The starting design is an antibody Fv directed at 7,8-dihydroneopterin aldolase from Cyanophyceae.

Target sequence: MDILHVKGIRGYGYTGYFDAEQSLGQWFEVDLTFWLDLSVAGKSDDLDDTLDYGQAATITQEIIKTSKFKMVERLADAIATAMLDLDPVDKVKVCLTKCQPPIPEFEGEIQLEIVRSRS

Starting design: VH: EVKLEESGGGLVQPGGSMKLSCVASRFGKSFFRMNWVRQSPEKGLEWVAQILEIALDTATHYAESVKGRFTISRDDSKSSVYLQMNNLRAEDTGIYYCTGFQMANWGQGTLVTVSA VL: DIVMTQAAPSVPVTPGESVSISCRSSKSVQWVPGQDDLYWFLQRPGQSPQLLIYRGSNRASGVPDRFSGSGSGTAFTLRISRVEAEDVGVYYCMQSLEPPYTFGAGTKLELK

Predicted starting complex, target first:
Amino acid sequence: MDILHVKGIRGYGYTGYFDAEQSLGQWFEVDLTFWLDLSVAGKSDDLDDTLDYGQAATITQEIIKTSKFKMVERLADAIATAMLDLDPVDKVKVCLTKCQPPIPEFEGEIQLEIVRSRS
Amino acid sequence: EVKLEESGGGLVQPGGSMKLSCVASRFGKSFFRMNWVRQSPEKGLEWVAQILEIALDTATHYAESVKGRFTISRDDSKSSVYLQMNNLRAEDTGIYYCTGFQMANWGQGTLVTVSA
Amino acid sequence: DIVMTQAAPSVPVTPGESVSISCRSSKSVQWVPGQDDLYWFLQRPGQSPQLLIYRGSNRASGVPDRFSGSGSGTAFTLRISRVEAEDVGVYYCMQSLEPPYTFGAGTKLELK
Repeated sequence: MDILHVKGIRGYGYTGYFDAEQSLGQWFEVDLTFWLDLSVAGKSDDLDDTLDYGQAATITQEIIKTSKFKMVERLADAIATAMLDLDPVDKVKVCLTKCQPPIPEFEGEIQLEIVRSRS
Repeated sequence: EVKLEESGGGLVQPGGSMKLSCVASRFGKSFFRMNWVRQSPEKGLEWVAQILEIALDTATHYAESVKGRFTISRDDSKSSVYLQMNNLRAEDTGIYYCTGFQMANWGQGTLVTVSA
Repeated sequence: DIVMTQAAPSVPVTPGESVSISCRSSKSVQWVPGQDDLYWFLQRPGQSPQLLIYRGSNRASGVPDRFSGSGSGTAFTLRISRVEAEDVGVYYCMQSLEPPYTFGAGTKLELK
């Protein structure tokens, strides 16, 4: 089982528990880790035999852009669900970062990491 | 390559109903979010409705001109998107296209004519 | 609603020359710095619209490099270099920043 990383996907989105988060928005960053078989594309040199990682990044950004969930867990789950629909993904890890959490005098990040597989 | 094929258009009287279908005939899991766009000489290209993917609870959006009269729906097991059109008006006349994500793929269109 | 304006309803061109088609939006269609949700389509006579440019400046798959998109915010340009007979048709801009997604009225490219 091979691994492909798509790191540094940034998007501005409106998921958040507080009304201000949903109206003003904030930056999110997503790192994706895919478990898949890359041996066919490694031999064929054919774009149709591998994950379209440009599409994976673009879809992730669109989900961030258009979602208004209360919980980052729901946002991460939505991204994972959409990634598992991409051929030929068997398993995905979504690392979702809330870059500027609304916590007074806190300059750190809140990061959620989930793993999902095809059933 | 994803191919989209619309069907279900035809002649209908004002106040009538019609259901359009769009089938994606290739590319297994390319069925992300989908749109209906219509075209008429008077208004040119006009976005009508959008349905999001299951990951976003198949949320829907509509142009103001069709809200309450049109319903977009999807059946991913059949690679299909539908547009139920009720209480049709003359200004709904046009060619209806289904389109995919980023409107990268368009079907051939199906003509809807609303005329007494 | 974001209004998309294509000021020129038609543009005559001699084959082999270059042309620019303008599009303006009533408000910024920028989602984030460096990414405008602005799209260009060509509709050839008797055909469905075909995507040419997505997100302001990116060519869609299979589109020749003589097509290029530029601009940002509220003002966008599609440039077609070395115009060919197959480029005849109506060019539309569209924004997808927020529903309702909206199109310009179109600019018809005509050979002289």

Residues are numbered sequentially along each chain, not by an antibody scheme. No experimental data stand behind the structures or binding outcomes here; all are predictions.

The Fv straddles a target helix. Heavy-chain F32 and F101 lie against its I59, while heavy-chain R33 and light-chain R55 pair with its E62, and light-chain D37 with its K65. On one side, CDR-H2 reaches target I63, F69 and a second helix bearing R74. On the other, CDR-L1 covers the target's strand residues G11, Y12 and W27.

## Trial 1: heavy-chain 55

Here heavy-chain A55L is examined. Predicted binding is greatly diminished by it. In CDR-H2, alanine sits against target A78 and T81, with its backbone hydrogen-bonded to R74. Leucine keeps only A78, and the pose shifts, pulling heavy-chain F32 off target I59 and heavy-chain L56 off target I63. The space beside this helix seems too tight for leucine, and the mutation is dropped.

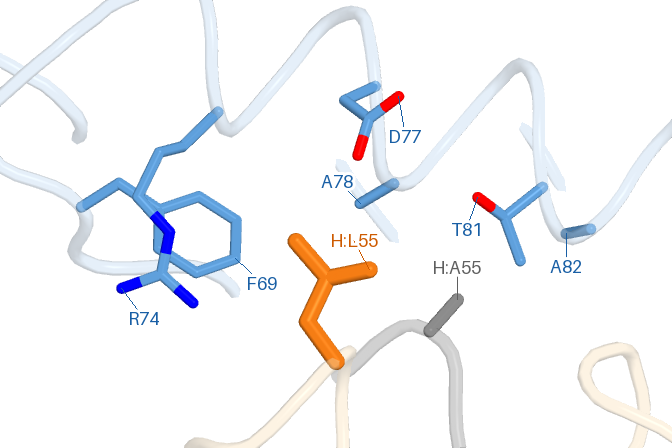
Heavy-chain A55L near target R74, A78 and T81, with the old side chain gray, the new one orange and target residues blue. The close-ups each come from a single predicted structure, whose polar contacts are dashed; the text follows the consensus of the predictions, so the two can differ.

## Trial 2: heavy-chain 54 and light-chain 32

With heavy-chain I54R + light-chain V32I applied, binding is predicted to be enhanced. In CDR-H2, I54 has no stable target contact, whereas arginine forms a salt bridge with target D85. In CDR-L1, the larger isoleucine keeps valine's contact with target W27 and also reaches Y12. Either could help, and this trial cannot separate them. Both enter the parent sequence, the best design so far.

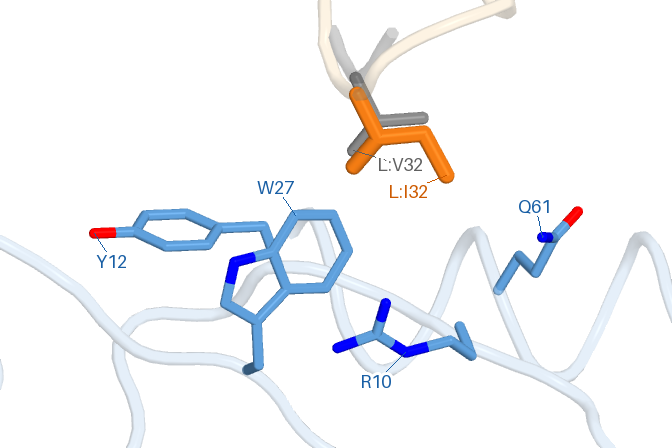
Light-chain V32I with target R10, Y12, W27 and Q61.

## Trial 3: light-chain 31

Light-chain W31F gives predicted affinity on a par with the parent sequence. This CDR-L1 tryptophan touches target G11, Y12, Q61 and K65 and hydrogen-bonds to the Y12 backbone. Phenylalanine cannot donate that bond, but stays against Y12 and K65 and picks up Y14. A new salt bridge from light-chain R55 to target E62 may also compensate. W31 stays.

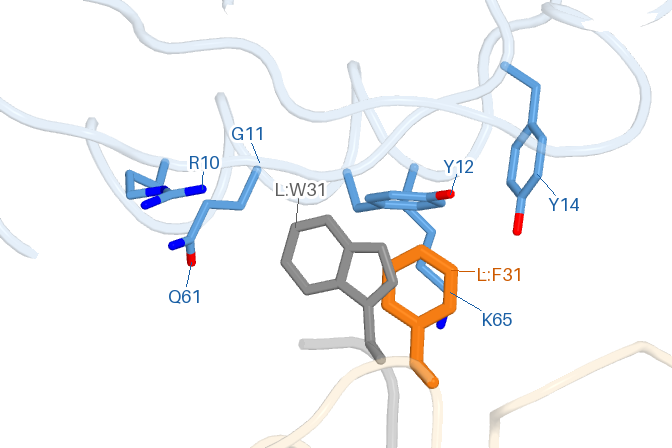
Light-chain W31F with target G11, Y12, Y14, Q61 and K65.

## Trial 4: heavy-chain 30

Relative to the parent sequence, heavy-chain S30D makes the Fv a roughly equivalent binder in the model. Serine in CDR-H1 touches target D85, while aspartate makes no lasting contact, perhaps avoiding the like charge. The serine contact appears to be worth little, and the mutation is not adopted.

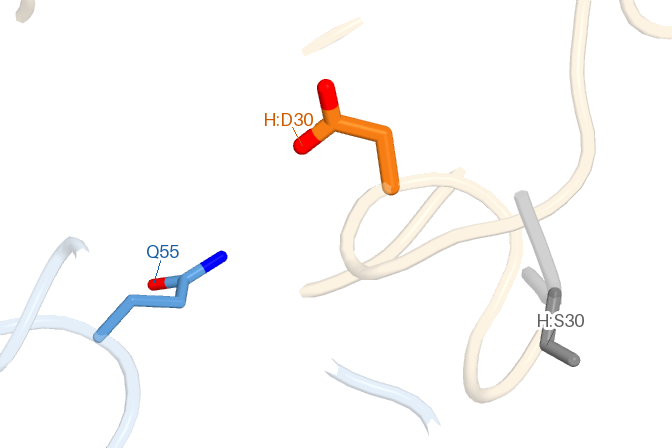
Heavy-chain S30D near target Q55, with the old binder laid onto the new pose.

## Trial 5: heavy-chain 53

The Fv with heavy-chain E53I is a stronger predicted hit than the parent sequence. Glutamate in CDR-H2 only grazes target I63, whereas isoleucine settles against A82 and L86, a nonpolar patch that plausibly suits it better than a carboxylate. CDR-H1 also engages, with heavy-chain F27 meeting target L86 and heavy-chain K29 meeting target Q55 and I59, although heavy-chain R33 loses its hydrogen bond to target T66. E53I joins the parent sequence.

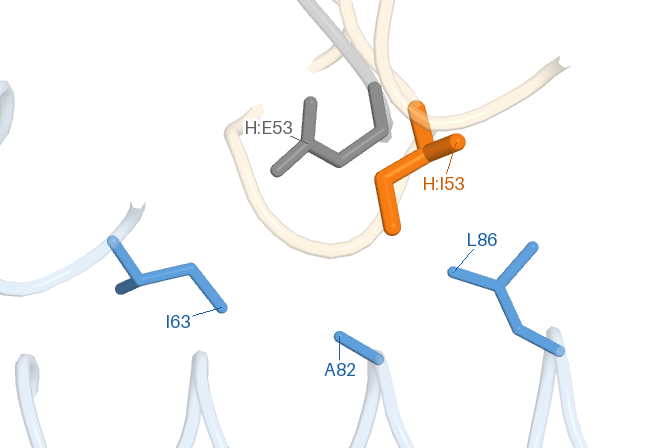
Heavy-chain E53I with target I63, A82 and L86.

## Trial 6: heavy-chain 52

The predicted affinity class for heavy-chain L52R is severely compromised. Leucine has no consistent target contact, yet with arginine the complex cannot be modelled reliably. Contacts do not explain this; L52 may support the shape of CDR-H2, which a long charged side chain could disturb. Leucine is retained.

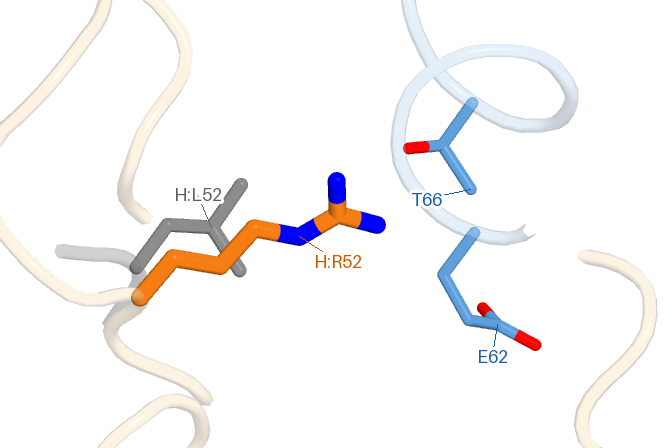
Heavy-chain L52R near target E62 and T66, with the variant laid onto the earlier design's pose.

## Trial 7: heavy-chain 54

Next comes heavy-chain R54I, which sharply diminishes predicted binding. The salt bridge from CDR-H2 to target D85 disappears, and isoleucine lies against I63 instead. The pose moves, separating heavy-chain F27 from target L86 and heavy-chain K29 from target Q55 and I59. This reversion isolates the arginine and suggests that, in the current parent sequence, its charge pair holds the heavy chain in register. R54 stays.

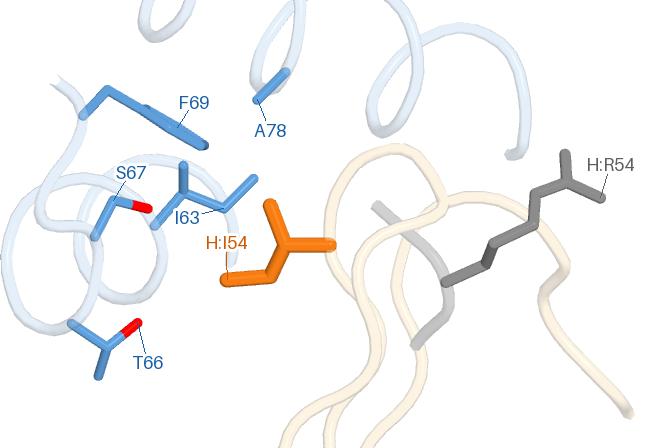
Heavy-chain R54I with target I63, T66, F69 and A78, with the old binder laid onto the new pose.

## Trial 8: heavy-chain 29

With heavy-chain K29S applied, binding is expected to be maintained. The CDR-H1 lysine rests on target Q55 and I59 and pairs with D87. Serine loses the salt bridge and only brushes Q55, I59 and L86, while heavy-chain F101 picks up target Q55. The lysine's contacts look dispensable, but the parent sequence is unchanged.

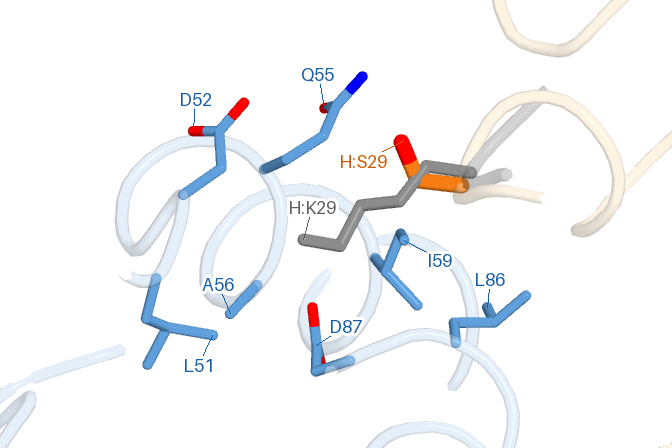
Heavy-chain K29S with target Q55, I59, L86 and D87.

## Trial 9: heavy-chain 56

Heavy-chain L56A brings a large predicted affinity loss. This CDR-H2 leucine nestles against target I63 and F69, and the alanine variant yields no trustworthy pose. Leucine probably supplies a hydrophobic anchor that a methyl group is too short to replace, so it is kept.

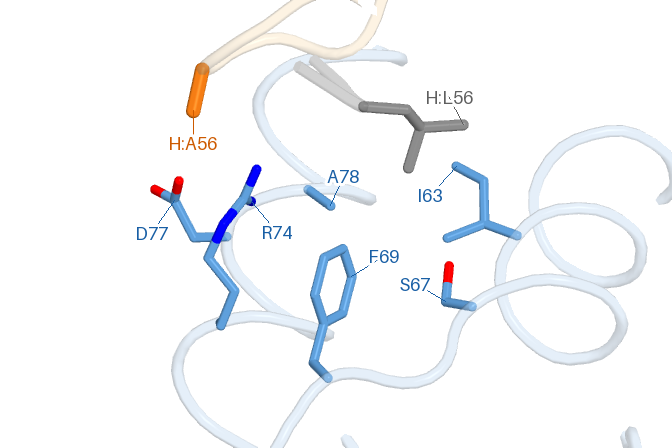
Heavy-chain L56A near target I63, F69 and R74, with the variant laid onto the earlier design's pose.

## Trial 10: heavy-chain 30

Against the parent sequence, heavy-chain S30H makes an equivalent predicted binder. In this background, neither serine nor histidine holds a target contact. Together with the aspartate result, this suggests a tolerant CDR-H1 position at the edge of the interface. Serine remains.

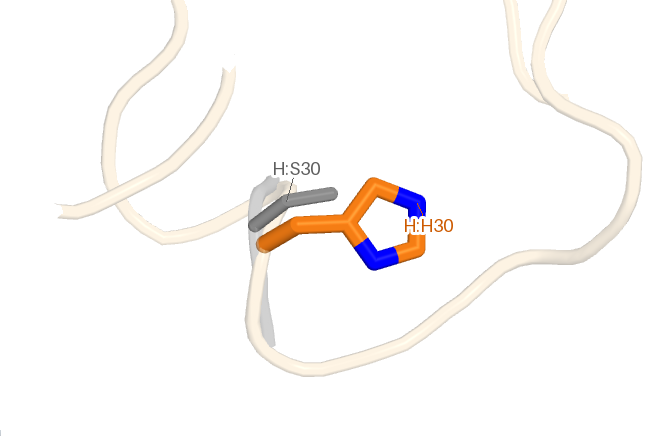
Heavy-chain S30H, with no target residue close enough to be drawn.

## Trial 11: light-chain 31 and 99

The Fv with light-chain W31F + P99F is a weaker predicted hit than the parent sequence. F31 again gives up the hydrogen bond to target Y12, and position 99 in CDR-L3 has no firm target contact as either residue. Farther away, heavy-chain A55 loses its bond to target R74, and heavy-chain L56 leaves target F69. W31F alone was neutral in an earlier parent sequence, so suspicion falls on losing the loop-stiffening proline, or on the combination. Neither mutation is kept.

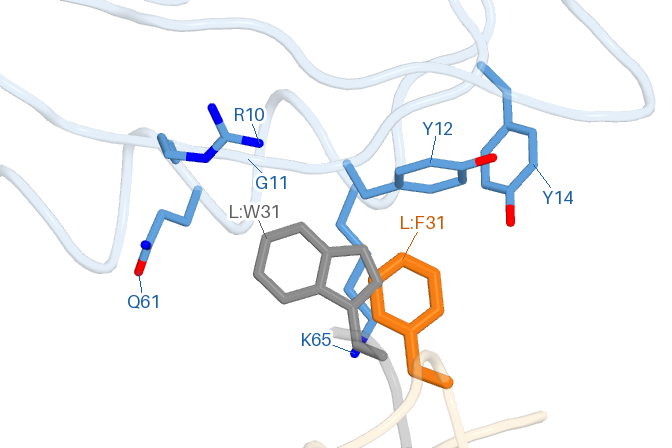
Light-chain W31F with target G11, Y12, Y14, Q61 and K65.

## Trial 12: light-chain 97

The predicted affinity class for light-chain L97R is unaltered. Leucine in CDR-L3 skims target K65, and arginine skims K65 and Y14, finding no acidic partner. The backbone hydrogen bond from light-chain S96 to target K65 is lost without evident cost. The mutation is set aside.

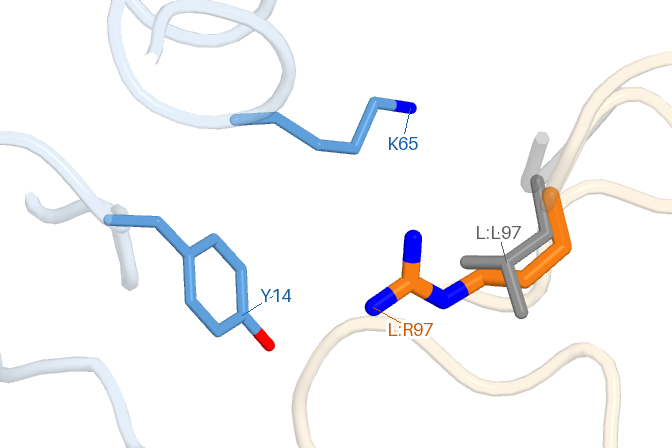
Light-chain L97R with target Y14 and K65.

## Trial 13: heavy-chain 101 and light-chain 31

Here heavy-chain F101D + light-chain W31F is examined, and predicted binding is diminished. F101 in CDR-H3 covers target T58, I59 and E62, whereas aspartate holds none of them. Light-chain F31 sits against target Y12, Y14 and K65 as before, and the overall pose shifts. Replacing a ring with a negative charge near target I59 and E62 is the likelier cause, although F101D is not tested alone. Both mutations are dropped.

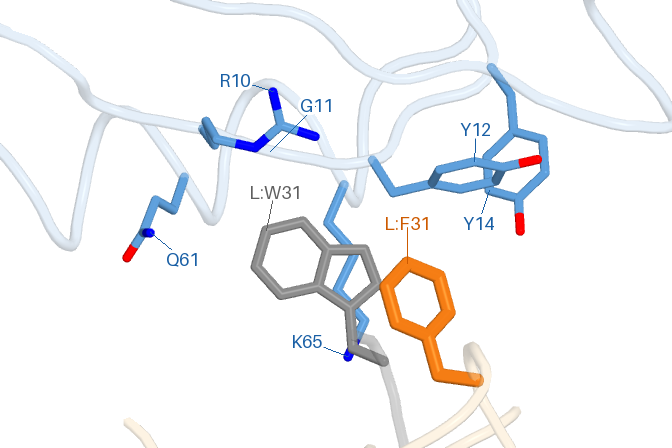
Light-chain W31F beside target G11, Y12, Y14, Q61 and K65.

## Trial 14: heavy-chain 33

With heavy-chain R33Q applied, predicted binding is maintained. The CDR-H1 arginine forms a salt bridge with target E62, which glutamine hardly reaches. Light-chain R55 also pairs with that glutamate in the parent sequence, which may make R33 redundant. With no gain, R33 stays.

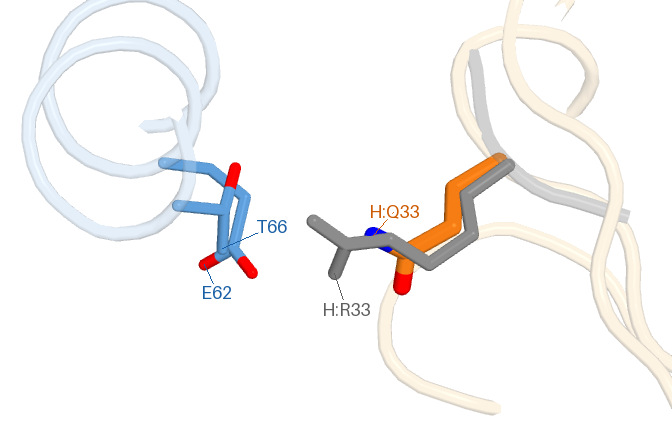
Heavy-chain R33Q with target E62 and T66.

## Trial 15: heavy-chain 52 and light-chain 31

Heavy-chain L52R + light-chain W31F gives a steep predicted affinity loss. No dependable pose emerges, so the new contacts in CDR-H2 and CDR-L1 cannot be read. L52R does the same alone and is enough to account for the result. Neither mutation is carried forward.

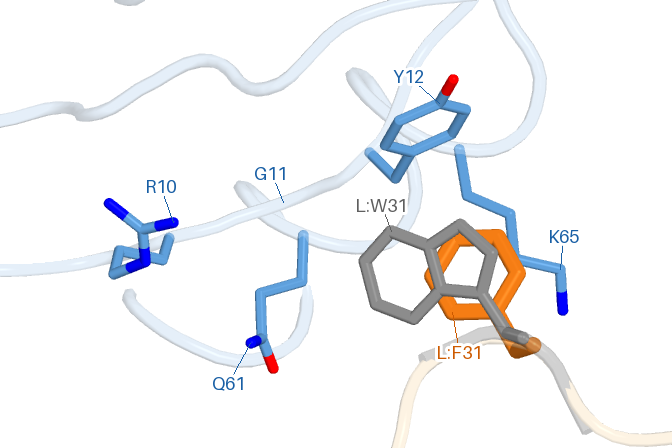
Light-chain W31F near target G11, Y12, Q61 and K65, with the variant laid onto the earlier design's pose.

## Final design and target preferences

The best design comes from trial 5 and carries heavy-chain E53I + I54R with light-chain V32I. It is predicted to bind far better than the starting design, with a confidently modelled interface.

Final design: VH: EVKLEESGGGLVQPGGSMKLSCVASRFGKSFFRMNWVRQSPEKGLEWVAQILIRALDTATHYAESVKGRFTISRDDSKSSVYLQMNNLRAEDTGIYYCTGFQMANWGQGTLVTVSA VL: DIVMTQAAPSVPVTPGESVSISCRSSKSVQWIPGQDDLYWFLQRPGQSPQLLIYRGSNRASGVPDRFSGSGSGTAFTLRISRVEAEDVGVYYCMQSLEPPYTFGAGTKLELK

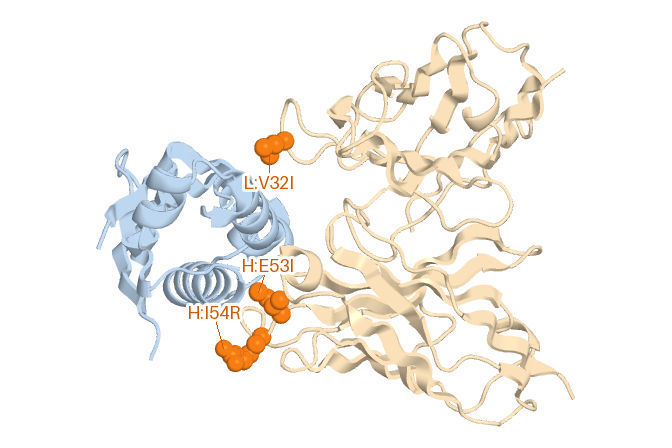
The whole final complex, with the target pale blue, the binder pale orange and side chains that differ from the start as orange spheres.

The predictions favor a closely fitted CDR-H2. Heavy-chain 53 suits a hydrophobic side chain against target A82 and L86, and heavy-chain 54 an arginine paired with target D85. Heavy-chain 55 does best kept small beside target T81, while heavy-chain 56 needs leucine's bulk against target I63 and F69.

Around this core, the models support aromatic rings at heavy-chain 32 and 101 over target I59, and at light-chain 31 against target Y12 and K65. The salt bridges from heavy-chain D57 to target R74 and light-chain D37 to target K65 persist but are untested. Heavy-chain 29, 30 and 33 and light-chain 97 tolerate the substitutions tried.

The predictions argue against enlarging heavy-chain A55, shortening L56, removing R54 or putting arginine at heavy-chain 52, even though L52 has no lasting target contact. Heavy-chain F101D and light-chain P99F also look unfavorable, though each is seen only alongside light-chain W31F.